An arginine on one helix of the target, a glyoxalase family protein from Haliscomenobacter, met two loops of an antibody Fv at once, pairing with a glutamate on one and hydrogen bonding to the backbone of the other. It belonged to a largely helical site rich in arginine, lysine and glutamine. All structures and binding effects described here were predicted by computation, and none is an experimental finding.

Target sequence: MRDQQLLTIRPELQLDTTSSTPAETFQNQTLRQVLKFQHDLLVAAFRSYIRKRHGVYKALSEKGKLDWISSSLQKDQQLRQLMAGMVIGQFTGAEWEQFAANEPEYLRRLITMLIQRLQTAAEELS

Starting Fv: VH: EVQLVQSGAEVKKPGESLKISCKGSGYYFTIYNIGWVRQMPGKGLEWMGIIFTLDSFTRYSPSFQGQVTISADKSITTAYLQWSSLKASDTAMYYCARTGPKPEDGDLELWGQGTLVTVSS VL: DIVMTQTPLSSPVTLGQPASISCRSSQSLVEGDGDILLSWLQQRPGQPPRLLIYEGSKRLSGVPDRFSGSGAGTDFTLKISRVEAEDVGVYYCMQSYAFPLTFGGGTKVEIK

The predicted pose of the binder on its target:
Amino acid sequence: MRDQQLLTIRPELQLDTTSSTPAETFQNQTLRQVLKFQHDLLVAAFRSYIRKRHGVYKALSEKGKLDWISSSLQKDQQLRQLMAGMVIGQFTGAEWEQFAANEPEYLRRLITMLIQRLQTAAEELS
Amino acid sequence: EVQLVQSGAEVKKPGESLKISCKGSGYYFTIYNIGWVRQMPGKGLEWMGIIFTLDSFTRYSPSFQGQVTISADKSITTAYLQWSSLKASDTAMYYCARTGPKPEDGDLELWGQGTLVTVSS
Amino acid sequence: DIVMTQTPLSSPVTLGQPASISCRSSQSLVEGDGDILLSWLQQRPGQPPRLLIYEGSKRLSGVPDRFSGSGAGTDFTLKISRVEAEDVGVYYCMQSYAFPLTFGGGTKVEIK
């Protein structure tokens, strides 16, 4: 089954349901772990996005590069949909149901965490 | 210089409100998140909660949910901890701490100098 | 909540001798990618805490190599190979695996 195969290659998830809300559990367990699992591919996709805009990113200051990463994911719907899909595509069926039950909140969390992850990895993007 | 600078010590009476601040400087503020930690006199450390500085999303320790408000103003790179009605048991040192090296891992890399809050009747 | 149990409460040590601090968590702190979400903090007298070790064993830049972290699963150790006068203070383990973040009770290292 797809979900079992995903859990075999994804990090083990230990859900703390005794003291956490579902949103806290989803962010701590699902989003954090899937973003870590997908890191190399997410970086590769963003590097491809940078290359299509030949020279623009490279010419920016360090602060300008961080601003550009944030604004690209906030303003470019096609990029955001692609990269969010690369993360969501790693969800189990149960994880998808939880995500879909409050998609605006979880998508906002996903995009925020993705932006911060890419900004922290800015040296990998050059 | 990369630092967190907190507002000065406070002496208050029970029932008064208080808002203390934590200003981050020398780094890109919204990459990292800001947590608040209480240290009661002679005691260990207690995590109060965290604010995700990019979008102001907050998480509280269950022990502090409803007892305090954590907020931030990213335009002036400042996080806040706020009480609507102080109790004598709120007497403690309060630290802000910035996440890192990997913000998503929640380690507390950079610490403010602390704000001593004294609440006495 | 993940309970962090720290021993000993106090560790008086002769200058230049090793110190060893133990931390045990009530559940595994190892994430699926192998990352260990356990850190060690030092609090010198009258000062804020300072991060020494993250991910179980990684020293933060500027931390002397006499500090080392080790451990797996639920059992973690901070070692100071040769204690110096500046190492006096209270050491805390902390987990960031799950909200709420929790700390060990602290271990006071002092020179005897």
């Amino acid at each position: 089954m797809r979900d079992q195969q995903l859990l075999t290659i994804r990090p083990e998830l230990q859900l703390d349901t005794t003291s956490s809300t579902p949103a806290e559990t989803f962010q701590n367990q699902t989003l954090r772990q899937v973003l870590k699992f997908q890191h190399d591919l997410l970086v590769a996709a963003f590097r491809s996005y940078i290359r299509k805009r030949h020279g623009v990113y490279k010419a920016l200051s360090e602060k300008g590069k961080l601003d550009w990463i944030s604004s690209s994911l906030q303003k470019d719907q096609q990029l955001r949909q692609l990269m969010a899909g690369m993360v969501i595509g790693q969800f189990t069926g149960a994880e998808w149901e939880q995500f879909a039950a409050n998609e605006p909140e979880y998508l906002r969390r996903l995009i925020t965490m993705l932006i911060q992850r890419l900004q922290t990895a800015a040296e990998e993007l050059s | 210089e990369v630092q967190l600078v907190q507002s000065g010590a406070e002496v208050k009476k029970p029932g008064e409100s208080l808002k203390i601040s934590c200003k981050g400087s020398g780094y890109y503020f919204t990459i990292y998140n800001i947590g608040w930690v209480r240290q009661m006199p002679g005691k260990g450390l207690e995590w109060m909660g965290i604010i995700f500085t990019l979008d102001s999303f907050t998480r509280y320790s269950p022990s502090f949910q409803g007892q305090v408000t954590i907020s931030a103003d990213k335009s002036i790179t400042t996080a806040y901890l706020q009480w609507s009605s102080l109790k004598a048991s709120d007497t403690a040192m309060y630290y802000c701490a910035r996440t890192g090296p990997k913000p998503e891992d929640g380690d507390l890399e950079l610490w403010g100098q602390g704000t001593l809050v004294t609440v006495s009747s | 909540d993940i309970v962090m149990t720290q021993t000993p409460l106090s560790s008086p040590v002769t200058l230049g001798q090793p110190a060893s601090i133990s931390c045990r968590s009530s559940q595994s702190l190892v994430e699926g990618d192998g990352d260990i979400l356990l850190s060690w903090l030092q609090q010198r007298p009258g000062q804020p805490p300072r991060l020494l070790i993250y991910e179980g064993s990684k020293r933060l830049s500027g931390v002397p190599d006499r500090f080392s972290g080790s451990g797996a699963g639920t059992d973690f150790t901070l070692k100071i190979s040769r204690v110096e006068a500046e190492d006096v203070g209270v050491y805390y383990c902390m987990q960031s695996y799950a909200f709420p973040l929790t700390f060990g009770g602290g271990t006071k290292v002092e020179i005897k």

Numbering ran sequentially along each chain; binder residues are marked VH or VL, and unmarked residues are the target's. Each candidate was made from and compared with the template, the best design up to that point.

The first candidate changed VH phenylalanine 57 to serine and VL glutamate 31 to tyrosine, and scored far below the starting design. VH Phe57, in CDR-H2, had rested against Arg109, while VL Glu31, in CDR-L1, had formed salt bridges with Arg32 and Lys36. A packing surface and a negative charge disappeared together, and the Fv could no longer be placed reliably.

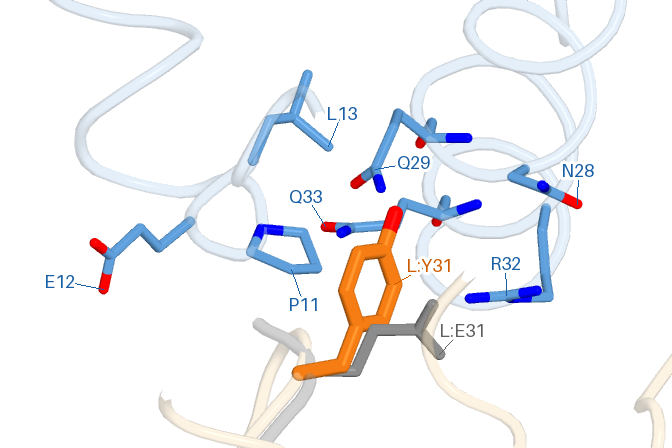
VL glutamate 31 to tyrosine, overlaid on the template's pose near Arg32 and Gln33, with the old side chain gray, the new one orange and target residues blue. These views use one predicted model apiece and draw its polar contacts as dashes; the description keeps to bonds found in a majority of the models.

VH tyrosine 28 to tryptophan, paired with VH phenylalanine 57 to serine, was computed to be strongly unfavorable. In CDR-H1, VH Tyr28 had lain against Lys63, Leu66 and Asp67 and hydrogen bonded to the last. Tryptophan is bulkier and lacks the hydroxyl, but the serine could equally explain why no dependable binding mode emerged.

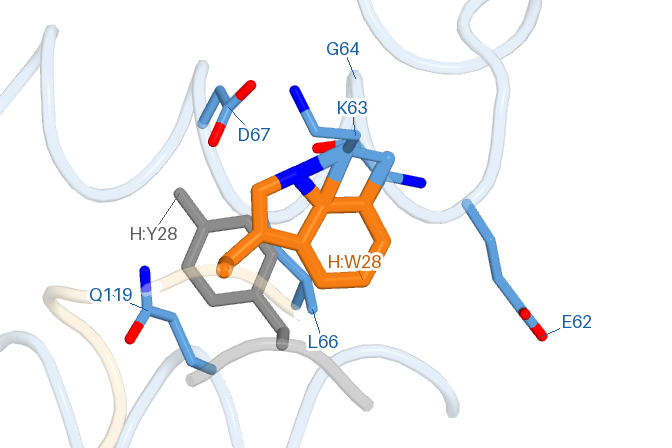
VH tyrosine 28 to tryptophan beside Lys63, Leu66 and Asp67.

Two CDR-H3 substitutions, VH aspartate 105 to asparagine and VH glycine 106 to tyrosine, came out ahead in the prediction. The first gave up a salt bridge to Lys36, while the second made a hydrogen bond to Gln27 where glycine had had no lasting contact. Elsewhere, VL Phe99 gained packing against Glu24, and VH Ile31 traded contacts with Leu66 and Gln116 for one with Thr120. The tyrosine's reach may have outweighed the lost charge pair, though neither substitution was tested alone. Both entered the template.

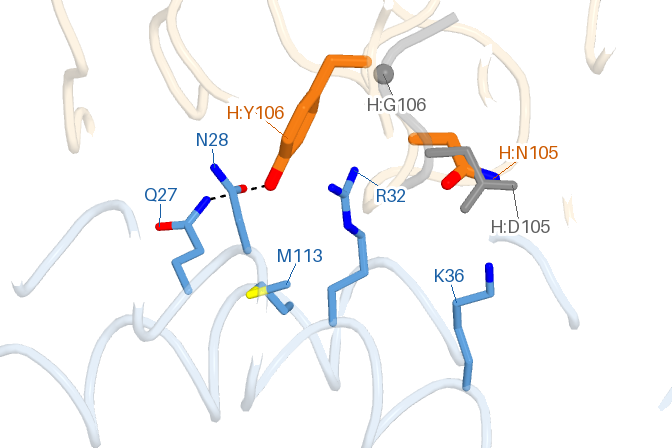
VH aspartate 105 to asparagine and glycine 106 to tyrosine, with Gln27, Asn28 and Lys36.

Changing VH leucine 54 to serine and VH glutamate 104 to lysine was predicted to diminish binding sharply. VH Leu54 in CDR-H2 had packed against Thr112 and Ile115, and VH Glu104 in CDR-H3 had contacted Arg32 and formed a salt bridge with Arg117. The modelled complex became uncertain, plausibly because nonpolar contact was lost and a positive charge now faced two arginines.

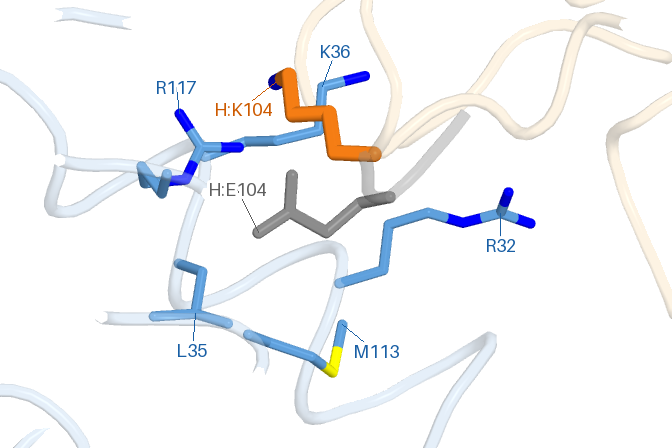
VH glutamate 104 to lysine, overlaid near Arg32, Lys36 and Arg117.

A candidate with VH phenylalanine 57 to valine and VL glycine 32 to leucine came out far behind in the prediction. The VH ring had covered Glu105 and Arg109, whereas the CDR-L1 glycine had only grazed Pro11, Glu12 and Gln33. Valine may have been too short, or leucine may have crowded its loop; without a trustworthy pose, the cause stayed open.

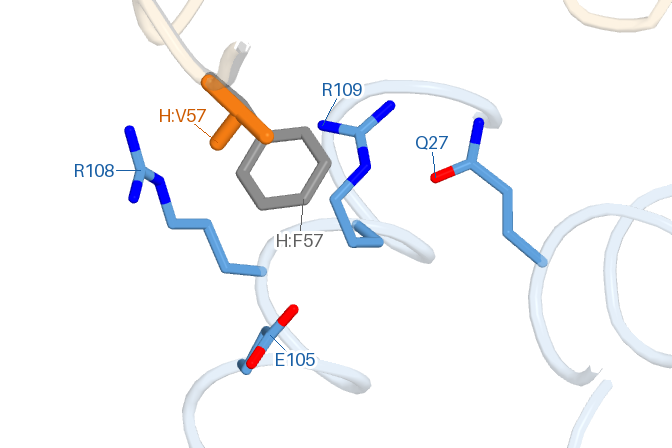
VH phenylalanine 57 to valine, overlaid near Glu105 and Arg109.

VH tyrosine 32 to aspartate, together with VH phenylalanine 57 to methionine, scored above the template. Methionine, long and nonpolar, preserved the packing against Glu105 and Arg109, and VH residue 32 in CDR-H1 merely brushed Gln116 before and after. New hydrogen bonds joined VH Asn105 to Lys36, VH Tyr106 to Asn28 and the VL Phe99 backbone to Ser20, while VH Ile31 left Thr120 and VH Asp55 lost its hydrogen bond to Thr112. Both substitutions were carried forward.

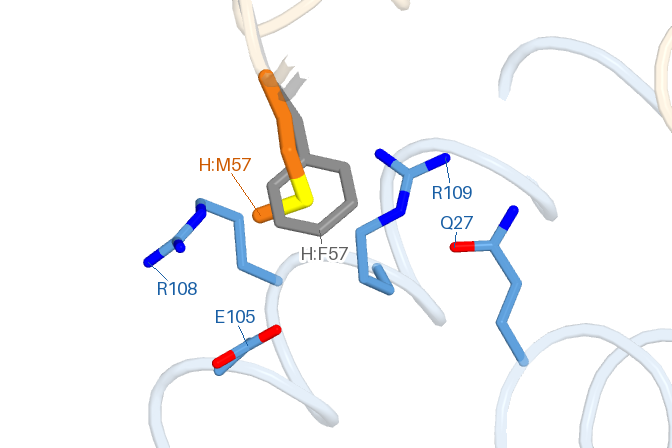
VH phenylalanine 57 to methionine beside Glu105, Arg108 and Arg109.

Returning VH methionine 57 to phenylalanine was predicted to boost binding, and this candidate became the template. The ring packed against Arg109 but no longer Glu105; its flat face perhaps suited arginine better than a flexible chain did. VH Phe52 lost contact with Arg109, and VL Ile2 gained one with Thr18. Across these two favorable steps the only net substitution was VH tyrosine 32 to aspartate, which therefore earned credit, although its faint contact did not explain why.

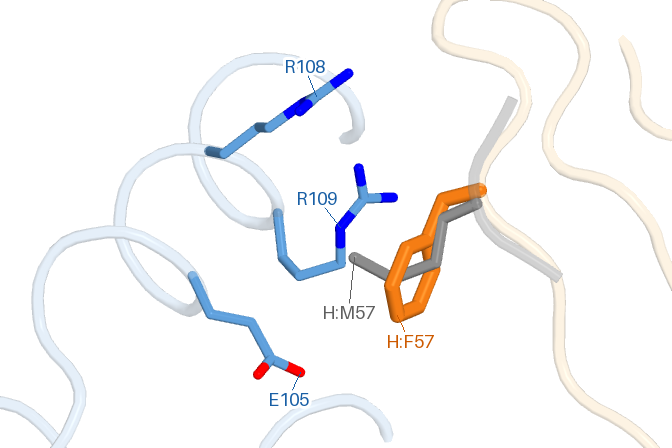
VH methionine 57 to phenylalanine beside Glu105, Arg108 and Arg109.

On its own, VH leucine 54 to valine was computed to be highly unfavorable, and left the Fv without a settled position. Valine is still nonpolar but one carbon shorter, which suggested that packing against Thr112 and Ile115 required leucine's reach and shape.

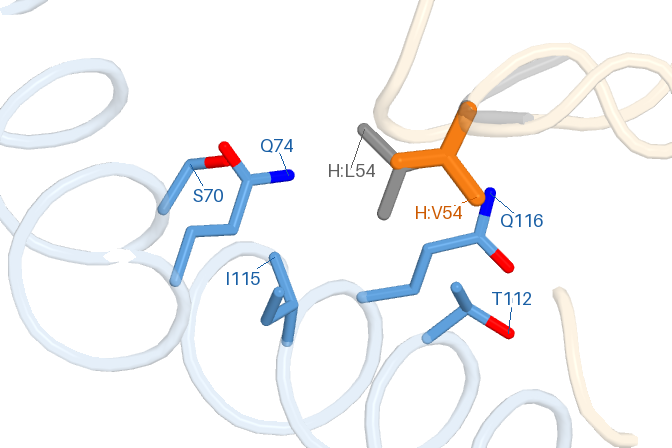
VH leucine 54 to valine, overlaid near Thr112 and Ile115.

The next candidate, VH aspartate 55 to glutamate with VL phenylalanine 99 to asparagine, scored far below the template. VH Asp55 in CDR-H2 had formed salt bridges with Arg108 and Arg109, and VL Phe99 in CDR-L3 had contacted Glu24 and Ser20. No reliable complex was found. The longer acid may have misplaced its charge, or the missing ring may have mattered more.

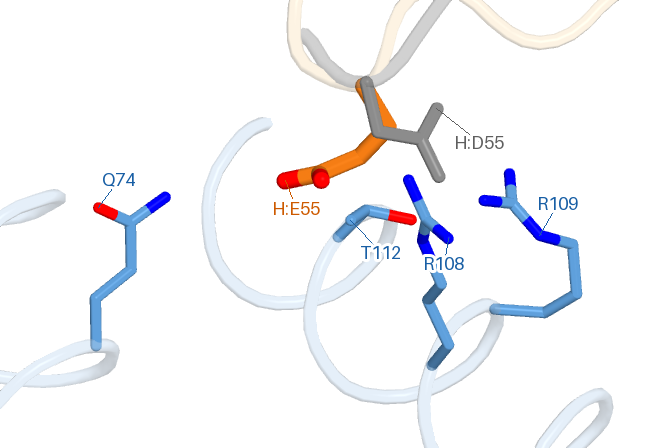
VH aspartate 55 to glutamate, overlaid near Arg108, Arg109 and Thr112.

Combining VH leucine 54 to aspartate with VH aspartate 55 to glutamate was predicted to diminish binding greatly, with no well-defined pose. Extra negative charge might seem suited to Arg108 and Arg109, but VH Leu54 had faced Thr112 and Ile115, where a carboxylate would probably shed water with little compensation.

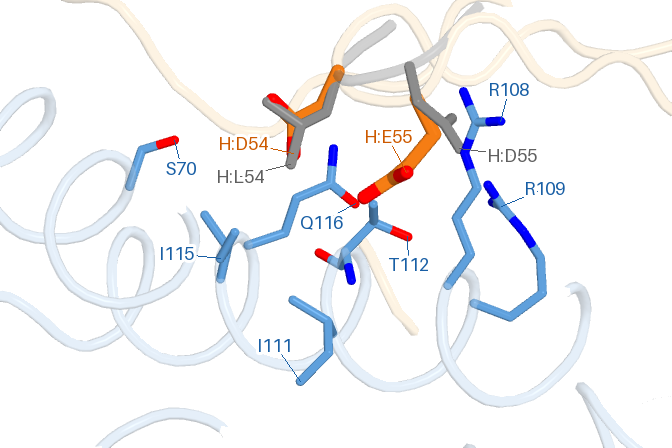
VH leucine 54 to aspartate and aspartate 55 to glutamate, overlaid near Arg108, Thr112 and Ile115.

VH glutamate 104 to alanine came out far behind in the prediction. The glutamate had packed against Arg32, bonded to it through the backbone and paired with Arg117. Trimming this side chain was enough to make the pose uncertain, implying that its charge, its length or both helped anchor CDR-H3.

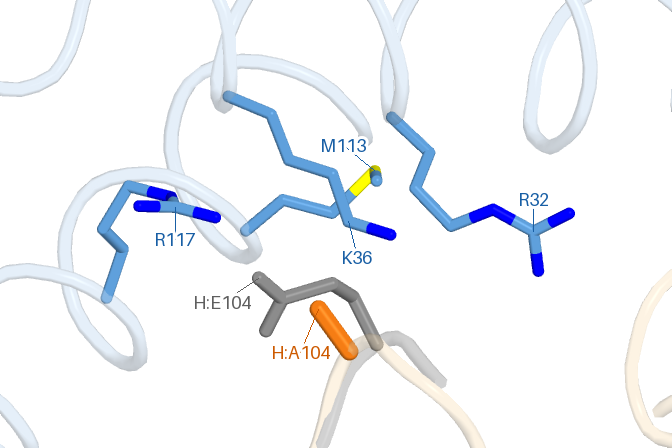
VH glutamate 104 to alanine, overlaid near Arg32 and Arg117.

With VH isoleucine 31 to threonine and VL alanine 98 to threonine, the design scored far below the template. VH Thr31 in CDR-H1 still packed against Gln119, and VL residue 98 in CDR-L3 stayed at the fringe near Ser20 and Asn28. Packing was lost elsewhere, between VH Tyr106 and Asn28 and between VL Ile2 and Thr18, but the local contacts explained little of so large a drop.

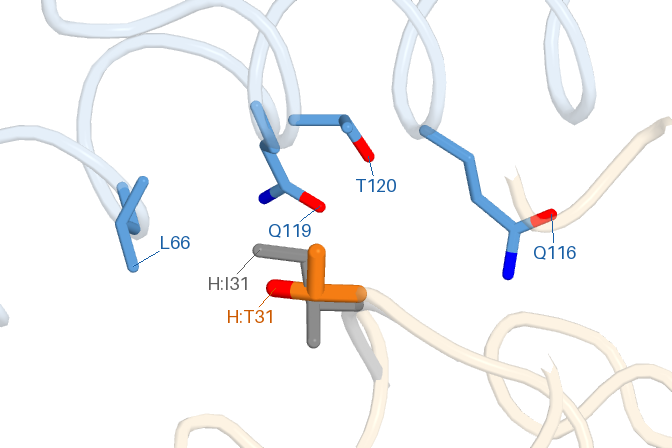
VH isoleucine 31 to threonine beside Gln116 and Gln119.

Tested alone, VL glutamate 31 to tyrosine was computed to be strongly unfavorable. A neutral ring could not replace the salt bridges to Arg32 and Lys36, which was probably why no convincing arrangement remained.

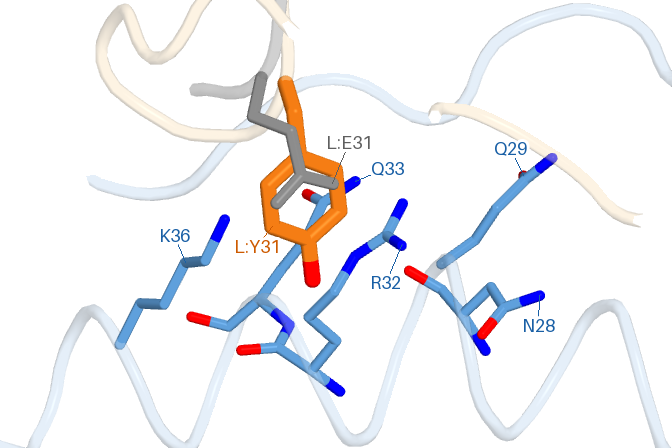
VL glutamate 31 to tyrosine, overlaid near Arg32, Gln33 and Lys36.

VH isoleucine 31 to tryptophan was predicted to diminish binding severely. Isoleucine had fitted against Gln119, and the much larger indole may have lacked room there, though the pose was too doubtful to show this.

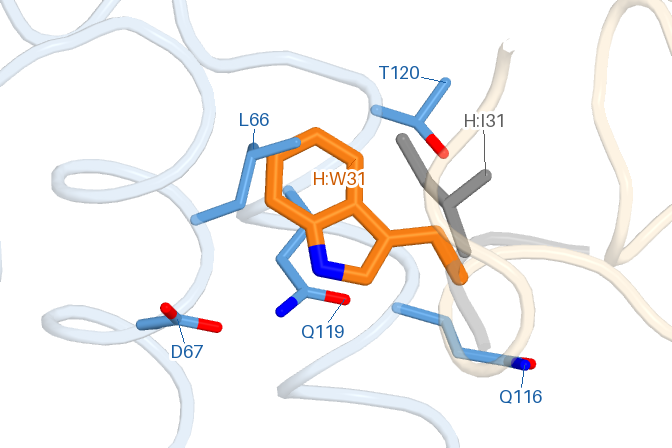
VH isoleucine 31 to tryptophan, overlaid near Leu66, Gln116 and Gln119.

A candidate carrying VH isoleucine 31 to tyrosine and VH glutamate 104 to asparagine came out far behind in the prediction. The Fv shifted: VH Tyr31 met Lys75 instead of Gln119, and VH Asn104 contacted Arg53, Trp68 and Ser72 instead of Arg32 and Arg117. VH Tyr28 also lost Asp67, and VH Asp55 lost Thr112. The new contacts apparently did not repay those abandoned.

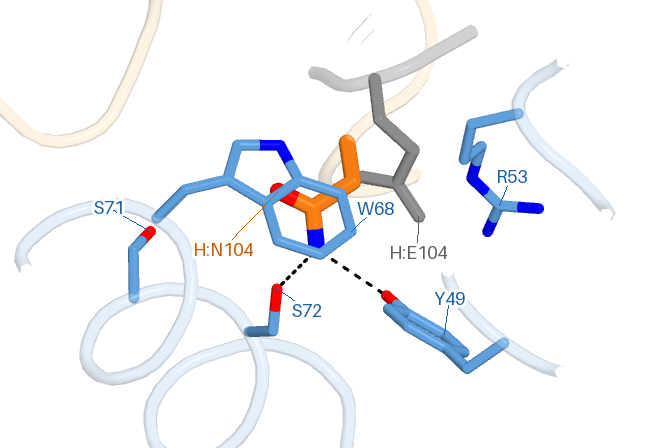
VH glutamate 104 to asparagine near Arg53, Trp68 and Ser72, with the template overlaid on the candidate's pose.

VH isoleucine 31 to leucine scored far below the template. Leucine kept the Gln119 packing and added a backbone hydrogen bond to Gln116, yet VH Tyr106 stopped packing against Asn28, and VL Ile2 against Thr18. Different branching may have subtly altered how the Fv sat, but the contacts did not account for the size of the loss.

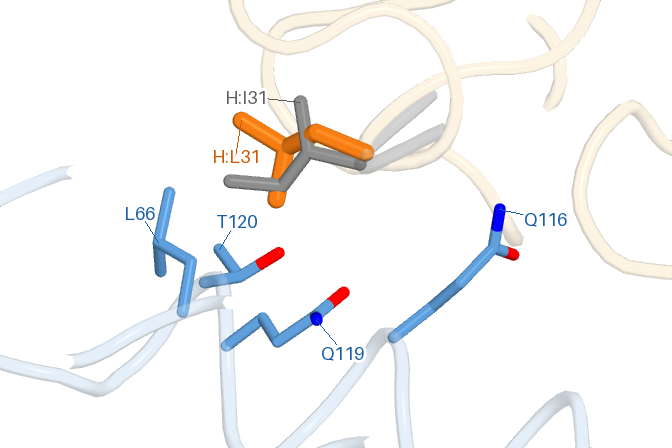
VH isoleucine 31 to leucine beside Gln116 and Gln119.

VH phenylalanine 57 to aspartate, with VL glutamate 31 to alanine, was computed to be very unfavorable. Aspartate might in principle have paired with Arg109, but it removed the ring that had packed there, while alanine removed the charge facing Arg32 and Lys36. The Fv found no clear placement.

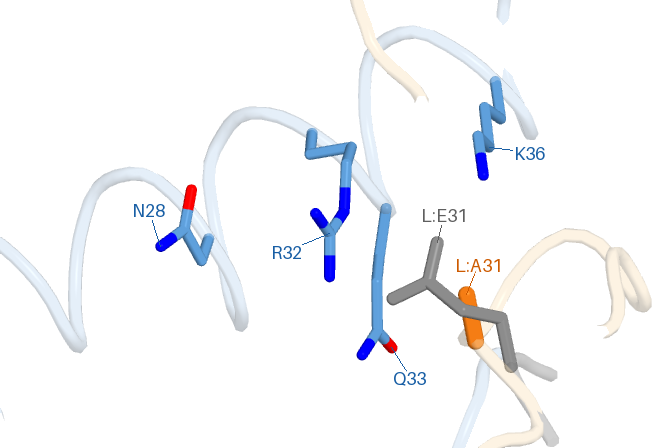
VL glutamate 31 to alanine, overlaid near Arg32 and Lys36.

The best design overall was the candidate that restored VH Phe57. It scored far above the start, with a confidently predicted interface, and carried three substitutions, all in VH: tyrosine 32 to aspartate, aspartate 105 to asparagine and glycine 106 to tyrosine.

Final Fv: VH: EVQLVQSGAEVKKPGESLKISCKGSGYYFTIDNIGWVRQMPGKGLEWMGIIFTLDSFTRYSPSFQGQVTISADKSITTAYLQWSSLKASDTAMYYCARTGPKPENYDLELWGQGTLVTVSS VL: DIVMTQTPLSSPVTLGQPASISCRSSQSLVEGDGDILLSWLQQRPGQPPRLLIYEGSKRLSGVPDRFSGSGAGTDFTLKISRVEAEDVGVYYCMQSYAFPLTFGGGTKVEIK

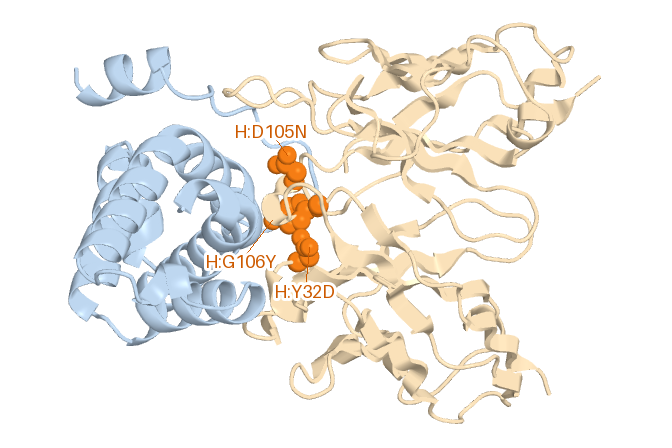
The whole final complex, with the target pale blue, the binder pale orange and side chains that differ from the start as orange spheres.

Against this target, the predictions favored acids placed directly at the basic residues: VL Glu31 at Arg32 and Lys36, and VH Glu104 at Arg117. VH Asp55 played a similar part at Arg108 and Arg109, though it was never changed alone. They also favored closely fitted nonpolar side chains, with VH Leu54 against Thr112 and Ile115, VH Ile31 against Gln119, and phenylalanine over methionine at VH position 57 against Arg109. Aspartate was preferred to tyrosine at VH position 32, and the VH Asn105 and Tyr106 pair supplied hydrogen bonds to Lys36, Gln27 and Asn28. The rings of VH Tyr28 and VL Phe99 seemed worth keeping, on the weaker evidence of paired substitutions. The predictions argued against removing the two glutamates, shortening VH Leu54 or replacing VH Ile31, even with a residue as similar as leucine.